Student: The target is the aspartate carbamoyltransferase regulatory chain from Thermococcus kodakarensis: MPENLKIEVIPEGTVIDHIPAGKWLKVIEILGLTKPNGGTLLIASNVPSKKLGRKDIVKVEGRYLSEEEVNKIALIAPMATVNIVKDYKIIEKFNVEIPDEITGILKCPNPNCVSNHEYVTPRFHVESREPLKLRCHYCERTINEDEIAQNL

The starting binder is a nanobody, numbered sequentially rather than by an antibody scheme: QVQLQESGGGLVQPGGSLRLSCAASGFTFSDYRMSWVRQAPGEGREWVSSISAGGGSTYYADSVKGRFTIARDNVKNTLYLLMDSLKSDDTAVYYCARTVGGPGGSISWGQGTQVTVSS

Modelled complex:
Amino acid sequence: MPENLKIEVIPEGTVIDHIPAGKWLKVIEILGLTKPNGGTLLIASNVPSKKLGRKDIVKVEGRYLSEEEVNKIALIAPMATVNIVKDYKIIEKFNVEIPDEITGILKCPNPNCVSNHEYVTPRFHVESREPLKLRCHYCERTINEDEIAQNL
Amino acid sequence: QVQLQESGGGLVQPGGSLRLSCAASGFTFSDYRMSWVRQAPGEGREWVSSISAGGGSTYYADSVKGRFTIARDNVKNTLYLLMDSLKSDDTAVYYCARTVGGPGGSISWGQGTQVTVSS
Repeated sequence: MPENLKIEVIPEGTVIDHIPAGKWLKVIEILGLTKPNGGTLLIASNVPSKKLGRKDIVKVEGRYLSEEEVNKIALIAPMATVNIVKDYKIIEKFNVEIPDEITGILKCPNPNCVSNHEYVTPRFHVESREPLKLRCHYCERTINEDEIAQNL
Repeated sequence: QVQLQESGGGLVQPGGSLRLSCAASGFTFSDYRMSWVRQAPGEGREWVSSISAGGGSTYYADSVKGRFTIARDNVKNTLYLLMDSLKSDDTAVYYCARTVGGPGGSISWGQGTQVTVSS
């Protein structure tokens, strides 16, 4: 049975597909959706995926993404596909991409980093994409996927 | 304010080609992904193609893949859609759009350009 037959089609908003199974909660936290906002939130957890083996899907009625939110999702779910829906039709579709430099969305876990003690925007550079590792611009600490998830 | 102006539509025979253009102003064009969306008579708007801000990643609806090519010129602030092997099902108003990253999640549309494919 196709997985999409189990979830209602939303009239407008955002569908985030190809989230690694188990990551849907972090995605809704990133989007600030831990409390109801008047629109429908639909979640399919741990469903079959040709791309990932198993995946999560998040559908949010009435919600559109900022570029900052897209970049945060990319750090948690680098294979995710974003669909924007209006009038029951997809009007935008793309895969997320991790930018070469990440600014303002990720806190450095080094308590001694200048970005944690000054009015300085956090900046990270991609050191490795597989496995995902980022390097802080200021203190040069390398952080892994778990540390990225904990500091968004 | 965001302005998107499409052009290049017209009447074409099946199998023909057209090149659509979209002139953009009122925002830093090169910072945003851009897309083409079409609306056939009596239908809602349907996504056609998208291109990343730098132009490095392109995406196509299954119905147009292999026939349409999206491109952008970030110096001229212009988005393009090259349409080949046109079919009657491609008849629609084609809109240039900025659907992601706008202030407050806003979506910006052009006025559209009519493409008609008839035998």

Where do they meet?

Tutor: Mainly along the target's strand residues K89 to N95, with Y64, L65 and E97 in nearby loops. The binder's framework residues V37, W47 and W109 gather around the target's I91, CDR1 meets E92 and F94, CDR2 reaches E97, and CDR3 lies against Y64. All structures and binding effects here are computed, not measured. Each design is compared with the best so far, the template.

Student: What does V100A do in CDR3, where the valine rests against the target's F94?

Tutor: Computed binding goes up sharply, and this design becomes the template. A100 only grazes the target's Y64, but its neighbours rearrange. The binder's T99 gains contact with Y64 and I84, and R33 with E92, while S35 and S50 lose their hydrogen bonds to E92. The smaller side chain may let the loop settle better.

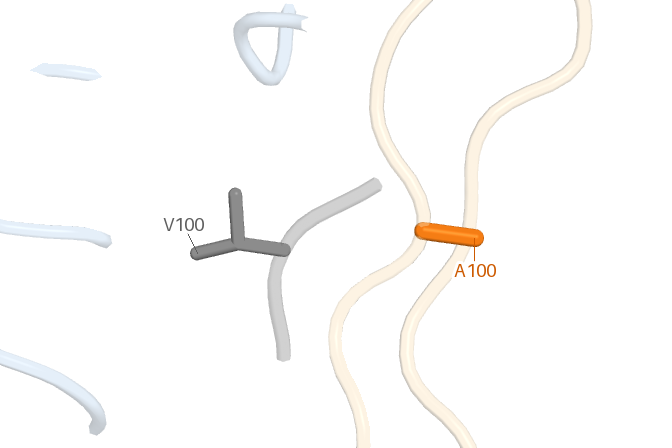
V100A, with the old binder overlaid on the new pose, the old side chain gray and the new orange; target residues, blue in close-ups, are too distant to draw. In every panel, a dashed line is a polar contact in that particular model; the text goes by what most predictions agree on, which may be fewer bonds.

Student: S35 in CDR1 now brushes the target's I91 and E92. What about S35Y?

Tutor: Computed binding goes down steeply, so S35 stays. The nanobody cannot be placed with confidence, perhaps because a tyrosine ring needs more room than this position offers.

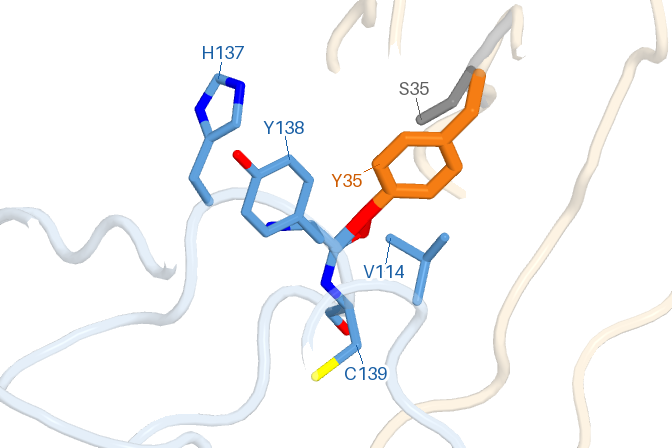
S35Y, with the old binder overlaid on the new pose and target residues V114, H137, Y138 and C139.

Student: R33, also in CDR1, forms a salt bridge with the target's E67 and lies against E92 and F94. How does R33Y fare?

Tutor: It sends computed binding far down, and the template keeps R33. No reliable pose emerges. Tyrosine cannot supply a positive charge, which probably matters beside these two glutamates.

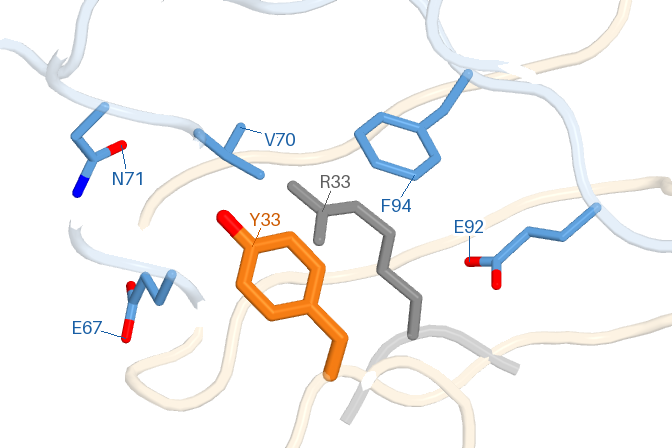
R33Y with target residues E67, V70, N71, E92 and F94.

Student: In CDR2, Y59 touches the target's F94 and N95 and hydrogen-bonds to the N95 backbone. What happens with Y59L?

Tutor: Computed binding goes down, so Y59 stays. Leucine touches K93, F94 and N95 but has no hydroxyl for that bond. The pose shifts, and despite new hydrogen bonds elsewhere, the binder's R33 loses contact with E92, V37 with I91, and S57 with E97. The tyrosine may help set the nanobody's orientation.

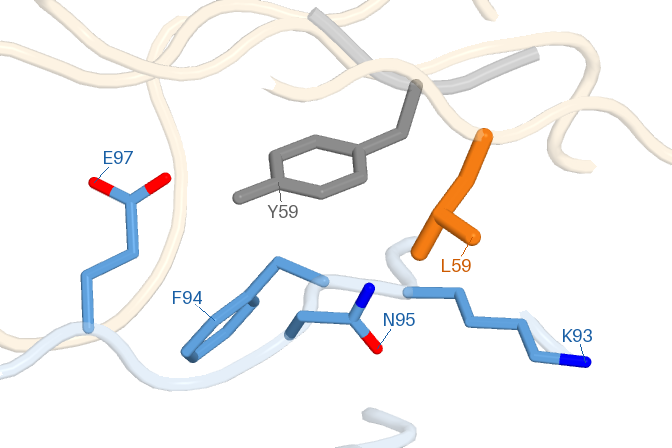
Y59L with target residues K93, F94, N95 and E97.

Student: And S106V, at a CDR3 serine that only skims the target's Y64?

Tutor: That change takes computed binding down a long way and is dropped. The pose becomes uncertain, and so faint a contact doesn't explain why. Possibly a branched side chain disturbs this glycine-rich loop.

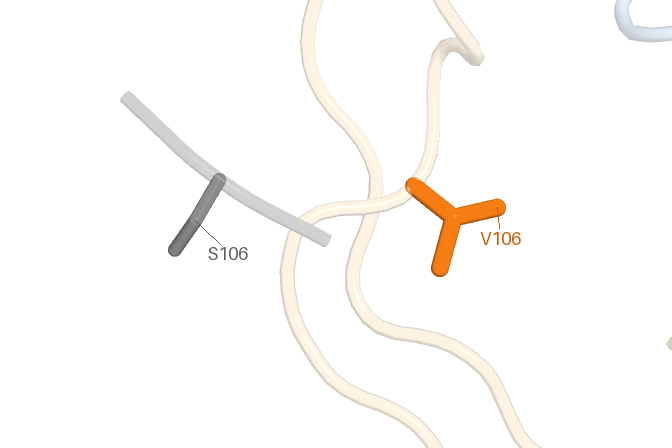
S106V, with the old binder overlaid on the new pose and no target residue near enough to draw.

Student: S50 in CDR2 lightly touches the target's E92 and K93. What does S50H do?

Tutor: Computed binding holds about level, and the template is unchanged. Histidine hydrogen-bonds to E92 and rests against E92 and F94. Elsewhere the binder's R33 and P103 gain contacts, but T99 loses the target's I84 and I107 loses K86, so gains and losses may cancel.

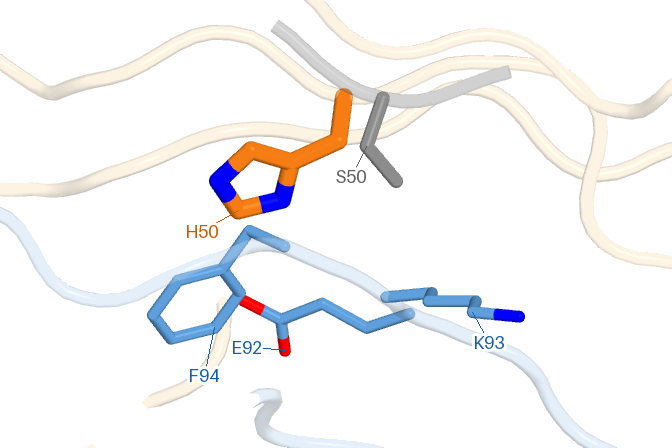
S50H with target residues E92, K93 and F94.

Student: T99 in CDR3 touches the target's Y64 and I84 and hydrogen-bonds to E92. What about T99V?

Tutor: Computed binding goes up slightly, making this the template. Valine has nearly the same shape, with a methyl replacing the hydroxyl. It gives up the hydrogen bond and sits against I84 and E92. A small nonpolar group may suit the surface around I84 a little better.

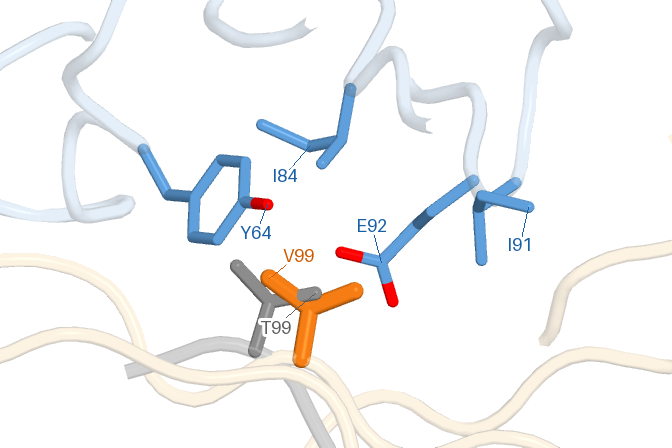
T99V with target residues Y64, I84, I91 and E92.

Student: With that valine against I84 and E92, what does V99I bring?

Tutor: Little difference in computed binding, so V99 stays. Isoleucine keeps those contacts and also reaches the target's Y64 and I91, while hydrogen bonds nearby rearrange. Touching more residues apparently adds no net benefit here.

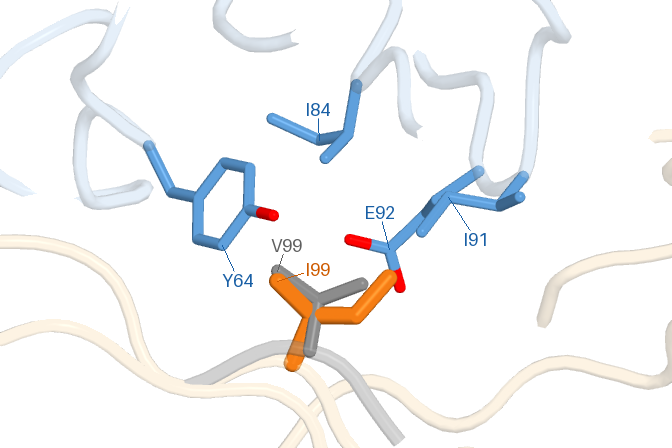
V99I with target residues Y64, I84, I91 and E92.

Student: P103 in CDR3 has no lasting contact with the target. How does P103K fare?

Tutor: It nudges computed binding up and joins the template. Lysine makes no lasting contact either, so the effect seems indirect. Among other shifts, the binder's R33 gains a salt bridge to E92 and Y59 a hydrogen bond to E97. Removing proline may relax the loop, or positive charge may suit this glutamate-rich site.

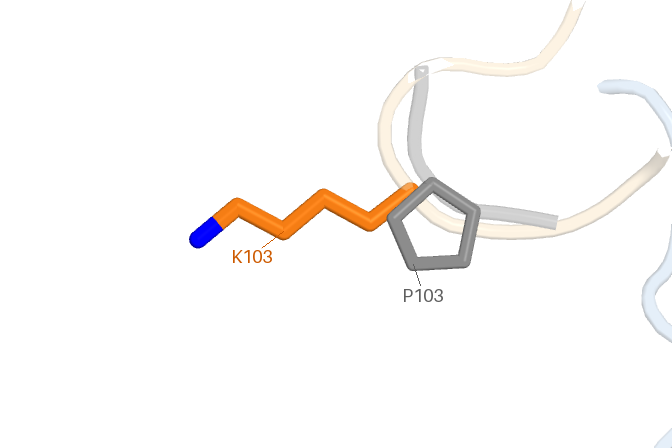
P103K, with no target residue near enough to draw.

Student: The binder's S50 now hydrogen-bonds to the backbone of the target's K93. What happens with S50Q?

Tutor: Computed binding goes down heavily, and serine stays. Glutamine trades that bond for one to E92 and lies against E92 and F94. Losing the backbone bond may be costly. Histidine made the same new contacts harmlessly on an earlier template, so those alone don't explain the drop.

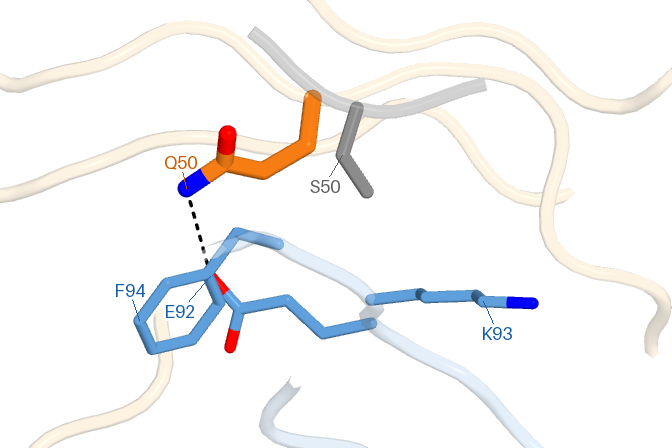
S50Q with target residues E92, K93 and F94.

Student: In this template, V99 touches the target's Y64, I84, I91 and E92. What about V99R?

Tutor: With arginine, computed binding goes far down, so valine remains. R99 forms a salt bridge with E92 and a hydrogen bond to the target's L65 backbone, and keeps Y64 and I84, but loses I91. Fitting a long, charged side chain among nonpolar groups probably costs more than those bonds repay.

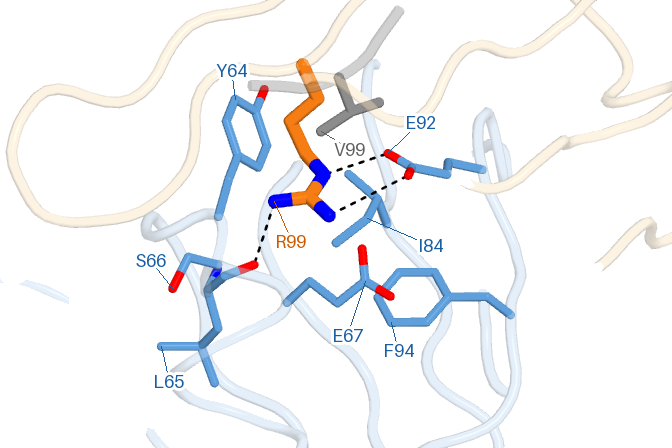
V99R with target residues including Y64, L65, I84 and E92.

Student: And V99K, starting from the same valine contacts?

Tutor: Computed binding goes down, though less than with arginine, and the template stands. Lysine also bonds to the L65 backbone and loses I91, while the binder's R33 loses its salt bridge to E92. Again, length and charge seem poorly suited to this spot.

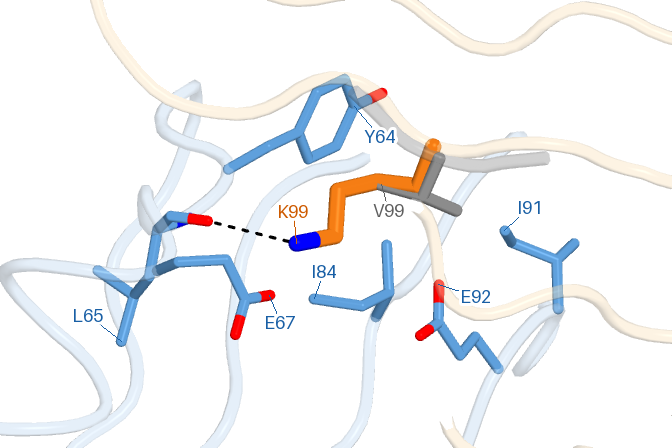
V99K with target residues Y64, L65, E67, I84, I91 and E92.

Student: The binder's R33 now forms salt bridges with both E67 and E92 and still touches F94. What does R33Y do on this template?

Tutor: Once more computed binding goes down sharply, and arginine is kept. There is no trustworthy pose. The same result on two templates supports the idea that this charge helps anchor the nanobody.

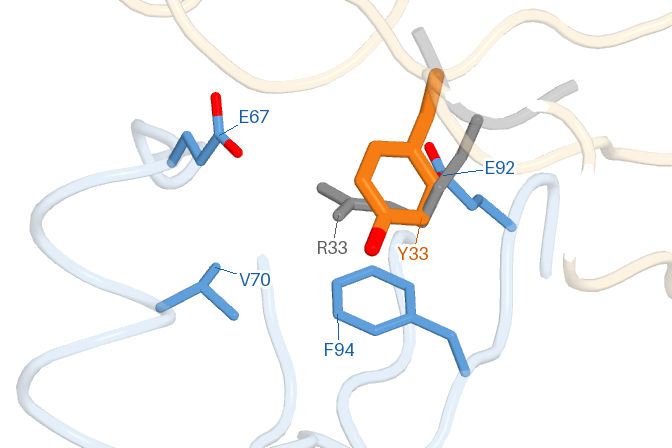
R33Y with target residues E67, V70, E92 and F94.

Student: How about V99I here, where valine touches the target's Y64, I84, I91 and E92?

Tutor: This time computed binding goes down, so V99 stays. Isoleucine touches the same residues, and the binder's W47 even gains a backbone hydrogen bond with I90, so the contacts don't explain the loss. Perhaps valine already fills the available space.

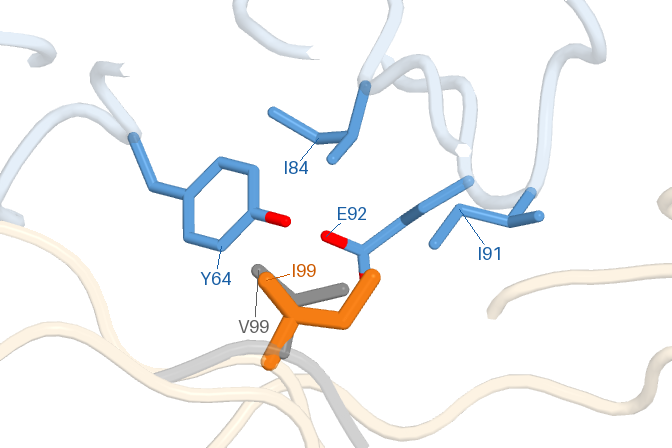
V99I with target residues Y64, I84, I91 and E92.

Student: S57 in CDR2 hydrogen-bonds to the target's E97. What does S57K do?

Tutor: Computed binding is essentially unchanged, and the template keeps serine. Lysine only brushes E97, forming no salt bridge, and the binder's Y59 loses its bond to E97. Opposite charges probably need a suitable geometry as well as proximity.

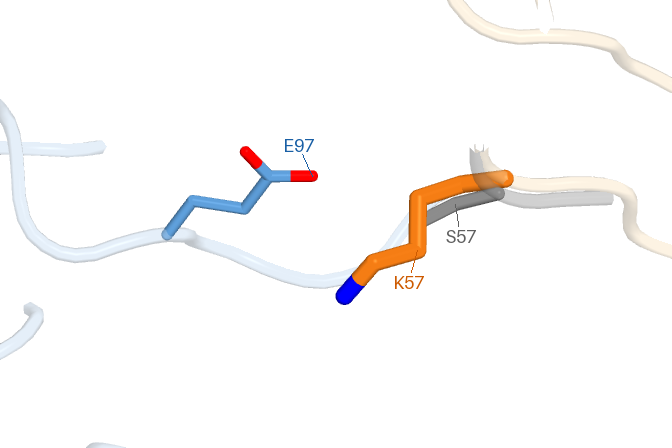
S57K with target residue E97.

Student: Which design is best overall?

Tutor: The one carrying T99V, V100A and P103K. Its computed binding is far above the start, with the largest step coming from V100A, and its interface is predicted with confidence. Its sequence is: QVQLQESGGGLVQPGGSLRLSCAASGFTFSDYRMSWVRQAPGEGREWVSSISAGGGSTYYADSVKGRFTIARDNVKNTLYLLMDSLKSDDTAVYYCARVAGGKGGSISWGQGTQVTVSS

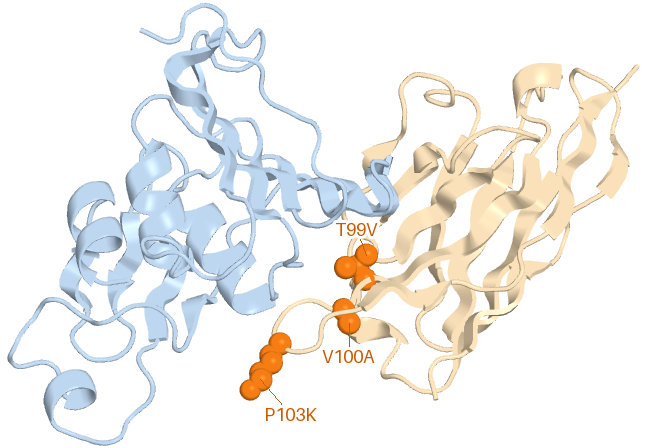
The whole final complex, with the target pale blue, the binder pale orange and the side chains changed by T99V, V100A and P103K as orange spheres.

Student: So what does this target want from a binder?

Tutor: The predictions favor nonpolar cover over the target's Y64, I84 and I91, with well-placed partners for its glutamates. On the binder, compact V99 touches all three nonpolar side chains. V37, W47, I107 and W109 complete the cover, though no design tests them. R33 pairs with the target's E67 and E92, Y59 offers a ring to F94 and hydrogen bonds to N95 and E97, and serines suffice at 35, 50 and 57. In CDR3, the predictions favor small alanine over valine at 100 and, slightly, lysine over proline at 103.

They disfavor tyrosine at 33 or 35, glutamine at 50, leucine at 59, valine at 106 and long, positively charged side chains at 99, where even isoleucine brings no gain. At this site, computed binding seems to depend more on side chains that fit than on extra bonds.